Mutational review of a minibinder against a Pseudomonas receiver domain

The target is a cyclic-phosphate processing receiver domain-containing protein from Pseudomonas, possibly represented here by a single domain.

Target sequence: MKVFLDDERPTPDGWIRAYWLDEVISLLLTGSVRLLSLDHDLGDDQRGTGYDVILWIEREVALNGFSPPTILIHSANPAAAQRMNAGVESVLRLVSESAKNLEVINERNGLWR

The 75-residue starting minibinder: QNDLELFEDFIDAVKSGNSVKITRFVFKFQEDPEFVKLFEQLIDAHDAGDEEEFEKTVEKLKKQYFKLVKKMRSQ

A model of the two together, with the target as the first chain:
């Protein structure tokens, strides 16, 4: 499943369009999202932005071991894109640290289950 | 050369479904529309099990990757 979060741009062929934060979260919770492409500005900041999706993912990785999809940013707003890129980097670091720690433990013990 | 090894590591990440490695690699080039288009085609071919299309797309994406790497080094 490929999810495109945008309120204006044409949806690319083969992608599922989402307009709001809650729609993206519902799709992510299915576990079937392979690619996630995010705009920031969705027309109503009180209802959330693409950045709020990244914060949700970060929380789920930290709290529940959520495995994020591949994440792309397609915002034309350079400041928003920069903030979102930093947020995704934080997500990737968190996931990488957890995976690295597990690999080290398994190698030291010689156990593979 | 290291650039080719980085590209091949990315292709291995696509084959294994390592979203962290994929995202890190793609982030460097995601502002290039042709790179993103070829990347989407690569993922689609992989998910469909279309090995012929996958290998064709790898070659196209490799050419675009080296073009972009050269551009970045001129800075």
């Amino acid at each position: 499943m490929k999810v495109f979060l945008d309120d204006e741009r044409p949806t690319p062929d083969g992608w599922i369009r989402a307009y709001w934060l809650d729609e993206v979260i519902s799709l992510l919770l299915t576990g079937s999202v392979r690619l996630l492409s995010l705009d920031h500005d969705l027309g109503d900041d009180q209802r959330g932005t693409g950045y709020d999706v990244i914060l949700w993912i970060e929380r789920e990785v930290a709290l529940n071991g959520f495995s994020p999809p591949t994440i792309l940013i397609h915002s034309a707003n350079p400041a928003a894109a920069q903030r979102m890129n930093a947020g995704v980097e934080s997500v990737l670091r968190l996931v990488s640290e957890s995976a690295k720690n597990l690999e080290v433990i398994n190698e030291r013990n010689g156990l593979w289950r | 050369q290291n650039d080719l090894e980085l590209f091949e590591d990315f292709i291995d990440a696509v084959k294994s479904g390592n979203s962290v490695k994929i995202t890190r690699f793609v982030f460097k080039f995601q502002e290039d529309p042709e790179f993103v288009k070829l990347f989407e085609q690569l993922i689609d071919a992989h998910d469909a099990g279309d090995e012929e299309e996958f290998e064709k797309t790898v070659e196209k994406l490799k050419k675009q990757y080296f073009k972009l790497v050269k551009k970045m080094r001129s800075q």

The target's site centers on a strand, T70 to I73, preceded by P68 and P69. Nearby, a helix presents N85, V88, E89, L92 and V95, while K2, W15, R34 and L35 form a patch of basic and nonpolar side chains. Binder helix 2 lies against the strand and helix, and binder helix 3 covers the patch.

All structures and effects described here come from prediction, with none measured experimentally. Each design is made from, and compared with, the best one so far, called the template.

F27L in binder helix 2 and Q30P in the following loop are together predicted to be neutral. Leucine keeps the phenylalanine's contacts with target I73 and V88 but misses N85, and proline gives up hydrogen bonds to N85 and the I73 backbone. A new contact between binder E31 and target H74 may compensate. The template is unchanged.

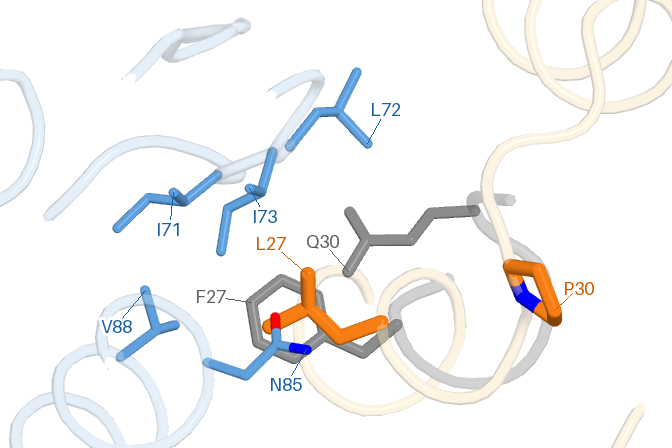
F27L and Q30P near target I73, N85 and V88, with old side chains gray, new ones orange and target residues blue. In every panel, a dashed line is a polar contact in that particular model; only those that persist from model to model count as bonds in the text.

F27W is disfavored by the calculation. The larger ring touches target N85, V88 and E89 but leaves I73, which both phenylalanine and leucine reach, suggesting that contact with the strand matters here.

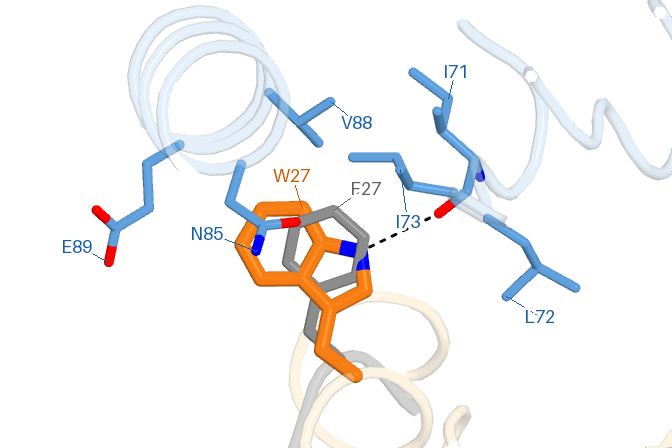
F27W with target I73, N85, V88 and E89.

D47R, in binder helix 3, is predicted to be strongly deleterious. The aspartate forms a salt bridge with target R34, whereas the mutant cannot be placed reliably on the target. Repulsion between the two arginines is a plausible cause.

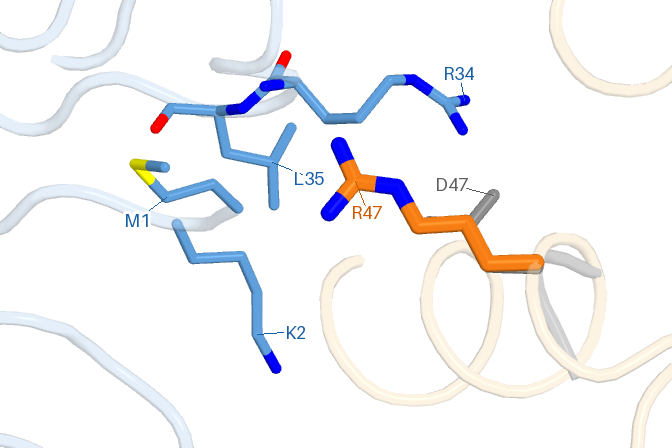
D47R overlaid on the template's pose, near target K2, R34 and L35.

With T23Y in helix 2, predicted binding is weaker. Tyrosine reaches target V88 and hydrogen-bonds to N85, but loses threonine's bond to the I71 backbone. Binder S19 also releases target P68 and P69, as though the bulky ring displaces that end of the helix.

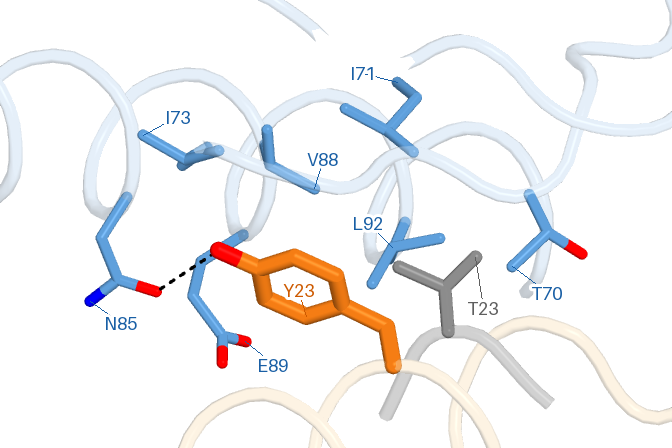
T23Y among target I71, N85, V88 and L92.

D47H comes out far behind in the prediction. It removes the acid that pairs with target R34 and leaves the binding arrangement uncertain. Since histidine is mostly uncharged, losing the negative charge may be enough to explain both substitutions at this position.

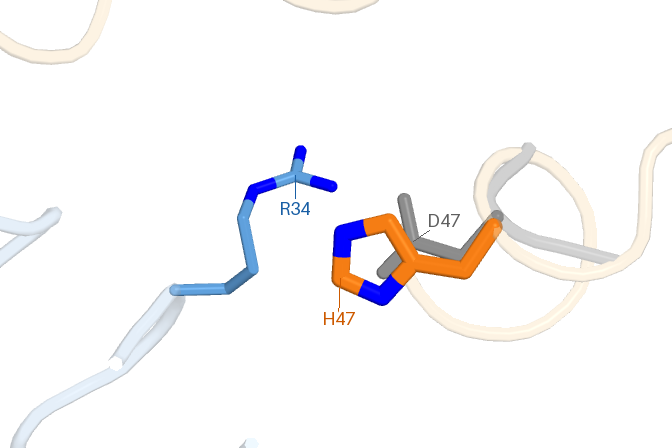
D47H overlaid on the template's pose, beside target R34.

R24V, in helix 2, is predicted to be harmful. Valine still touches target L92, but the salt bridge to E89 disappears, as does binder E40's hydrogen bond to target W15. The cost could lie in these losses or in valine's short, branched shape, which suits helices poorly.

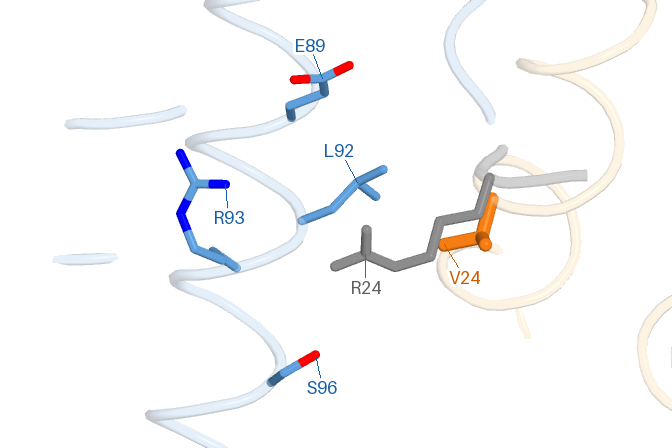
R24V with target E89 and L92.

The calculation disfavors T23S. Threonine hydrogen-bonds to the target I71 backbone while resting against I71 and L92, and the serine design yields no dependable placement. Together with the tyrosine result, this suggests a snug space that uses both threonine's hydroxyl and its methyl group.

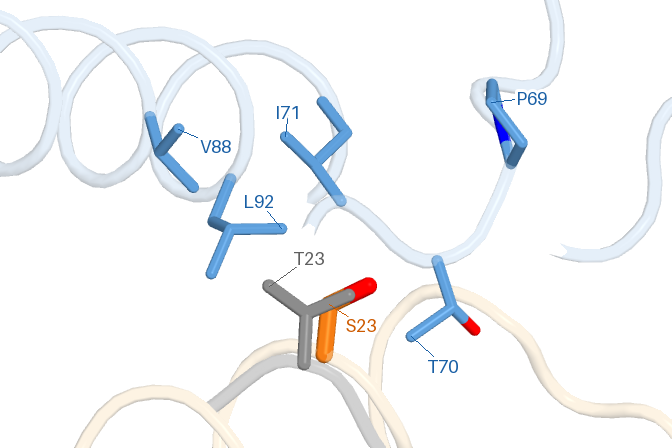
T23S near target T70, I71 and L92.

I22Q, in helix 2, is predicted to be beneficial. Isoleucine only rests against target T70, while glutamine keeps that contact and adds a hydrogen bond, probably a better match for a hydroxyl-bearing neighbor. Binder S19 now touches T70 too. This design becomes the template.

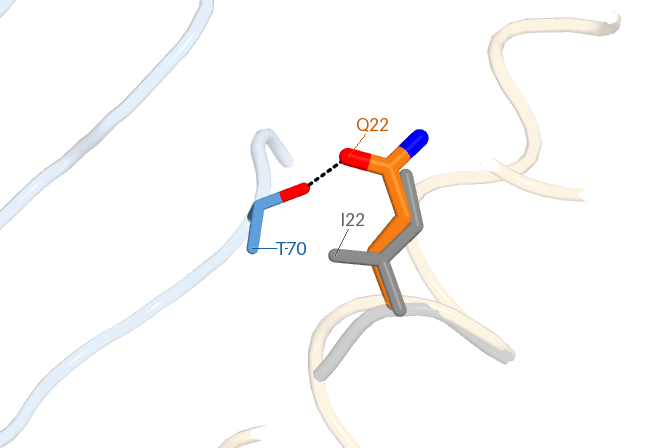
I22Q beside target T70.

S19T, in the same helix, leaves predicted binding about the same and is not kept. Either side chain hydrogen-bonds to the target P68 backbone and touches P69, so the shared hydroxyl seems to count for more than the T70 contact that is lost.

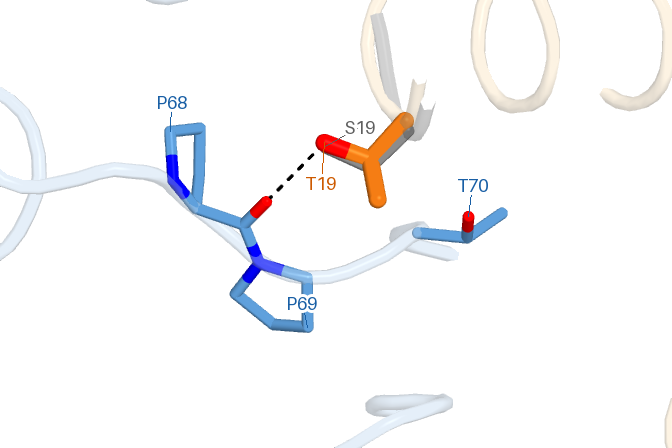
S19T with target P68, P69 and T70.

N2S, in the binder's N-terminal loop, and H46D, in helix 3, together come out ahead in the prediction. Histidine only grazes target R34, whereas aspartate forms a salt bridge with it, and the binder's V14 backbone gains a hydrogen bond to the same arginine. Binder position 2 has no consistent target contact before or after, but the two effects are not separated here. Both mutations enter the template.

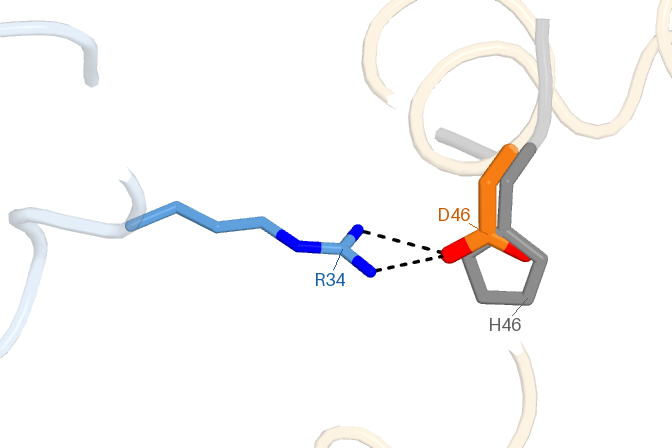
H46D beside target R34.

E40D, in helix 3, is favored by the calculation. The shorter acid retains the hydrogen bond and packing with target W15 and adds a salt bridge to K2, apparently placing its carboxylate where it can serve both. Binder V36 also meets target L72. The mutation is carried forward.

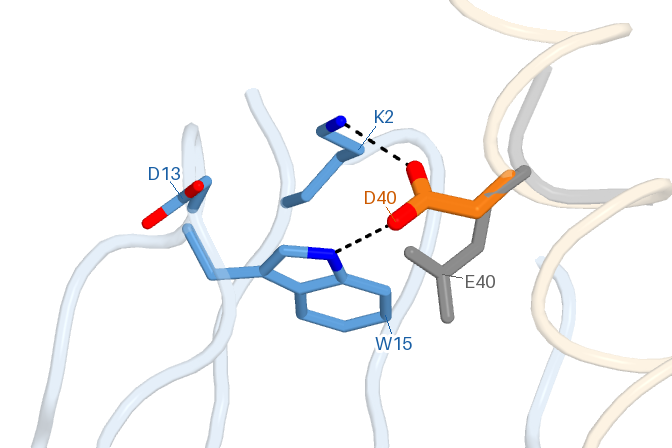
E40D with target K2, D13 and W15.

With V14D in helix 1, predicted binding is much weaker. The backbone hydrogen bond to target R34 persists and a salt bridge is added, while binder V36 loses target L72. These contacts do not readily explain so large a drop. Valine may support the binder's own packing, which a charge would disturb.

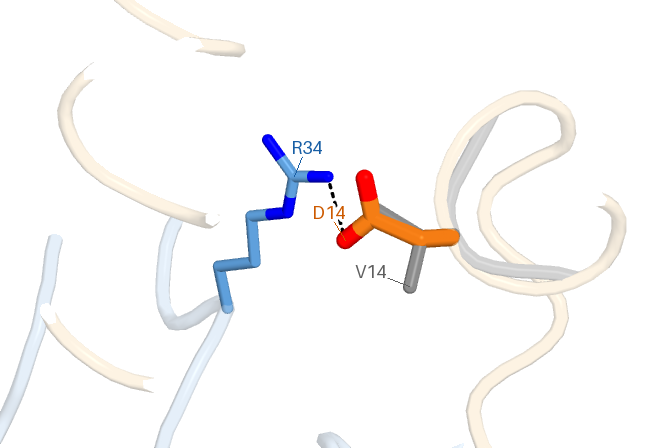
V14D beside target R34.

Q30M is predicted to be harmless, and the template stays as it is. This loop residue exchanges a hydrogen bond to the target I73 backbone for nonpolar contact with L72 and I73, seemingly an even trade.

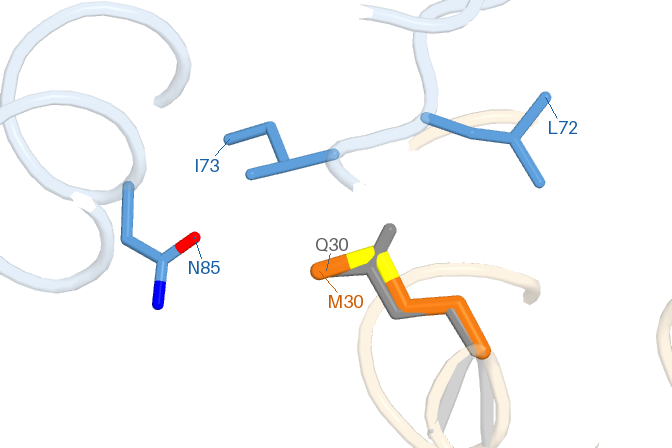
Q30M near target L72, I73 and N85.

F27W, made on the current template, comes out behind. Tryptophan touches target N85 and E89 but loses both I73 and V88. Again, the ring appears too large to settle where phenylalanine does.

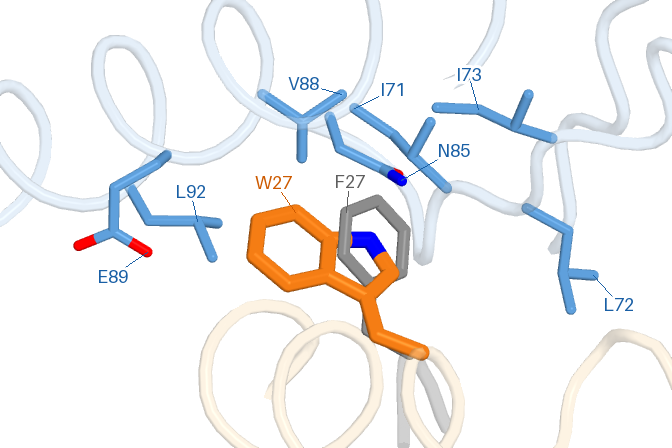
F27W among target I73, N85, V88 and E89.

The helix 3 pair I43L and D46E is predicted to be deleterious. Leucine keeps target L35 and glutamate keeps the salt bridge, but neither lies closely against R34, and the V14 backbone bond to that arginine is gone. Shape seems to matter alongside charge, though neither mutation can be blamed alone.

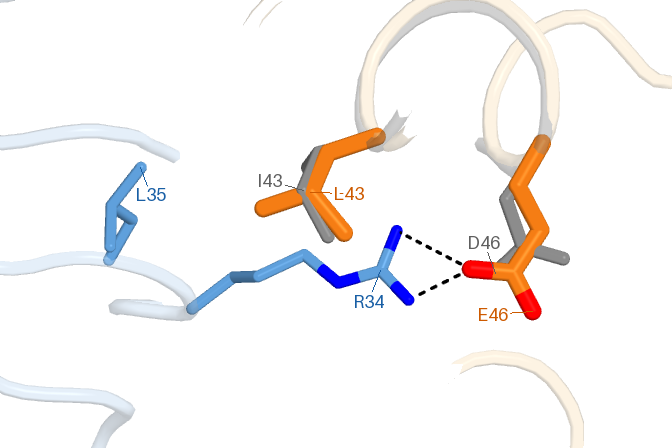
I43L and D46E with target R34 and L35.

R24E is neutral in the prediction and is not adopted. In this template the arginine touches target L92 without bridging to E89, and glutamate does the same. Tolerance of a charge reversal suggests that valine's earlier penalty may reflect shape or helix preference, although the templates differ.

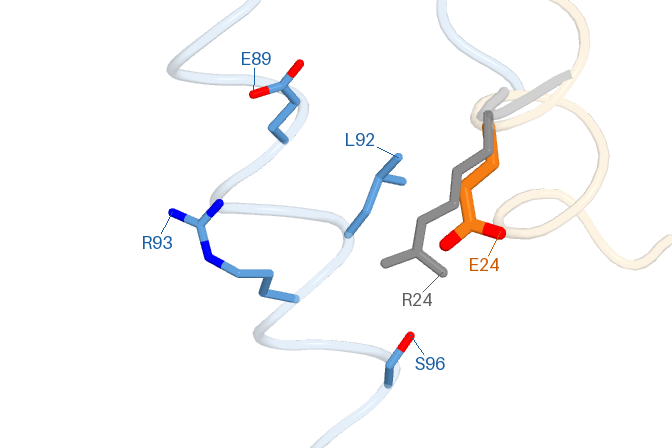
R24E near target E89 and L92.

Combining F39L and I43T in helix 3 weakens predicted binding. Phenylalanine spans target L35 and T70, whereas leucine merely brushes L72. Threonine retains isoleucine's contacts with R34 and L35. The lost aromatic packing is the more visible change, but it is not tested separately.

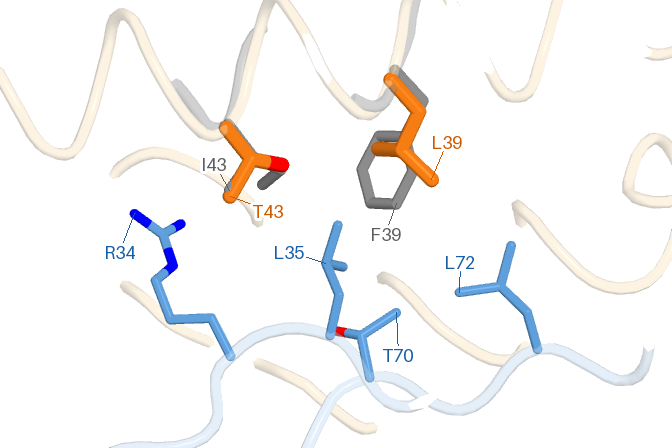
F39L and I43T with target R34, L35, T70 and L72.

D46G is disfavored by the calculation. Glycine removes the salt bridge to target R34, which also loses its hydrogen bond with binder V14 and its packing against D47. This supports a contribution from D46 itself, though glycine may also loosen the helix.

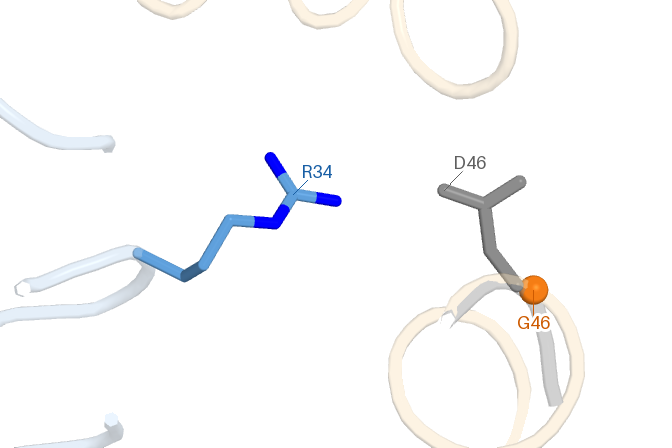
D46G beside target R34.

V14S is predicted to be harmful. As with aspartate, the backbone bond to target R34 survives and binder V36 leaves target L72. Two polar replacements falling behind suggest that valine's nonpolar side chain helps hold the binder in shape.

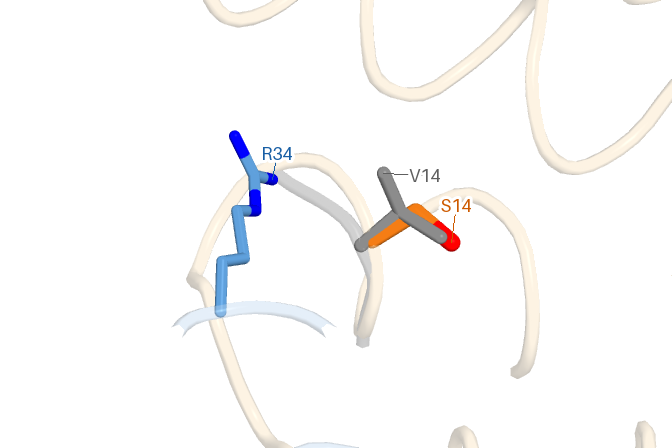
V14S beside target R34.

The best design carries N2S, I22Q, E40D and H46D. It comes out far ahead of the start in the prediction, with a confidently modelled interface.

Its sequence: QSDLELFEDFIDAVKSGNSVKQTRFVFKFQEDPEFVKLFDQLIDADDAGDEEEFEKTVEKLKKQYFKLVKKMRSQ

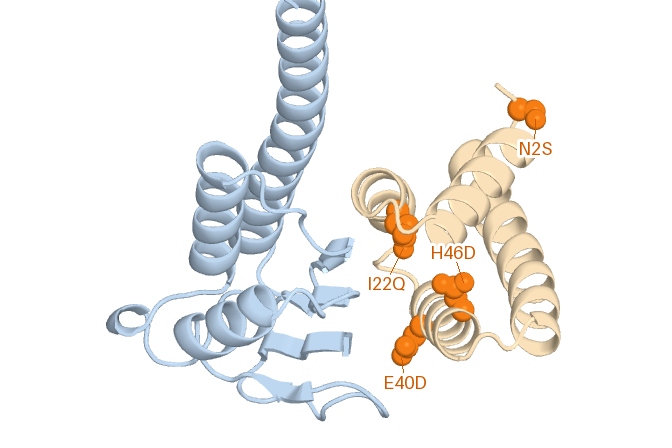
The final complex, with the target pale blue, the binder pale orange and side chains that differ from the start as orange spheres.

The predictions favor a binder that presents short acids on helix 3: D40 and D44 toward target K2, with D40 also engaging W15, and D46 and D47 toward target R34. Beside them, binder F39 and I43 cover target L35. On helix 2, the favored polar groups are a small hydroxyl side chain at 19 for the target P68 backbone, glutamine at 22 for T70 and threonine at 23 for the I71 backbone. Binder V20, V26 and F27 supply nonpolar contact with target L92, L72, and I73 and V88, respectively. Position 24 accepts arginine or glutamate, and position 30 glutamine or methionine.

The calculation argues most strongly against replacing the acid at binder position 47 or putting one at 14, where valine is also preferred to serine. It further disfavors tryptophan at 27, tyrosine or serine at 23, valine at 24, glycine at 46, and the paired changes F39L with I43T and I43L with D46E.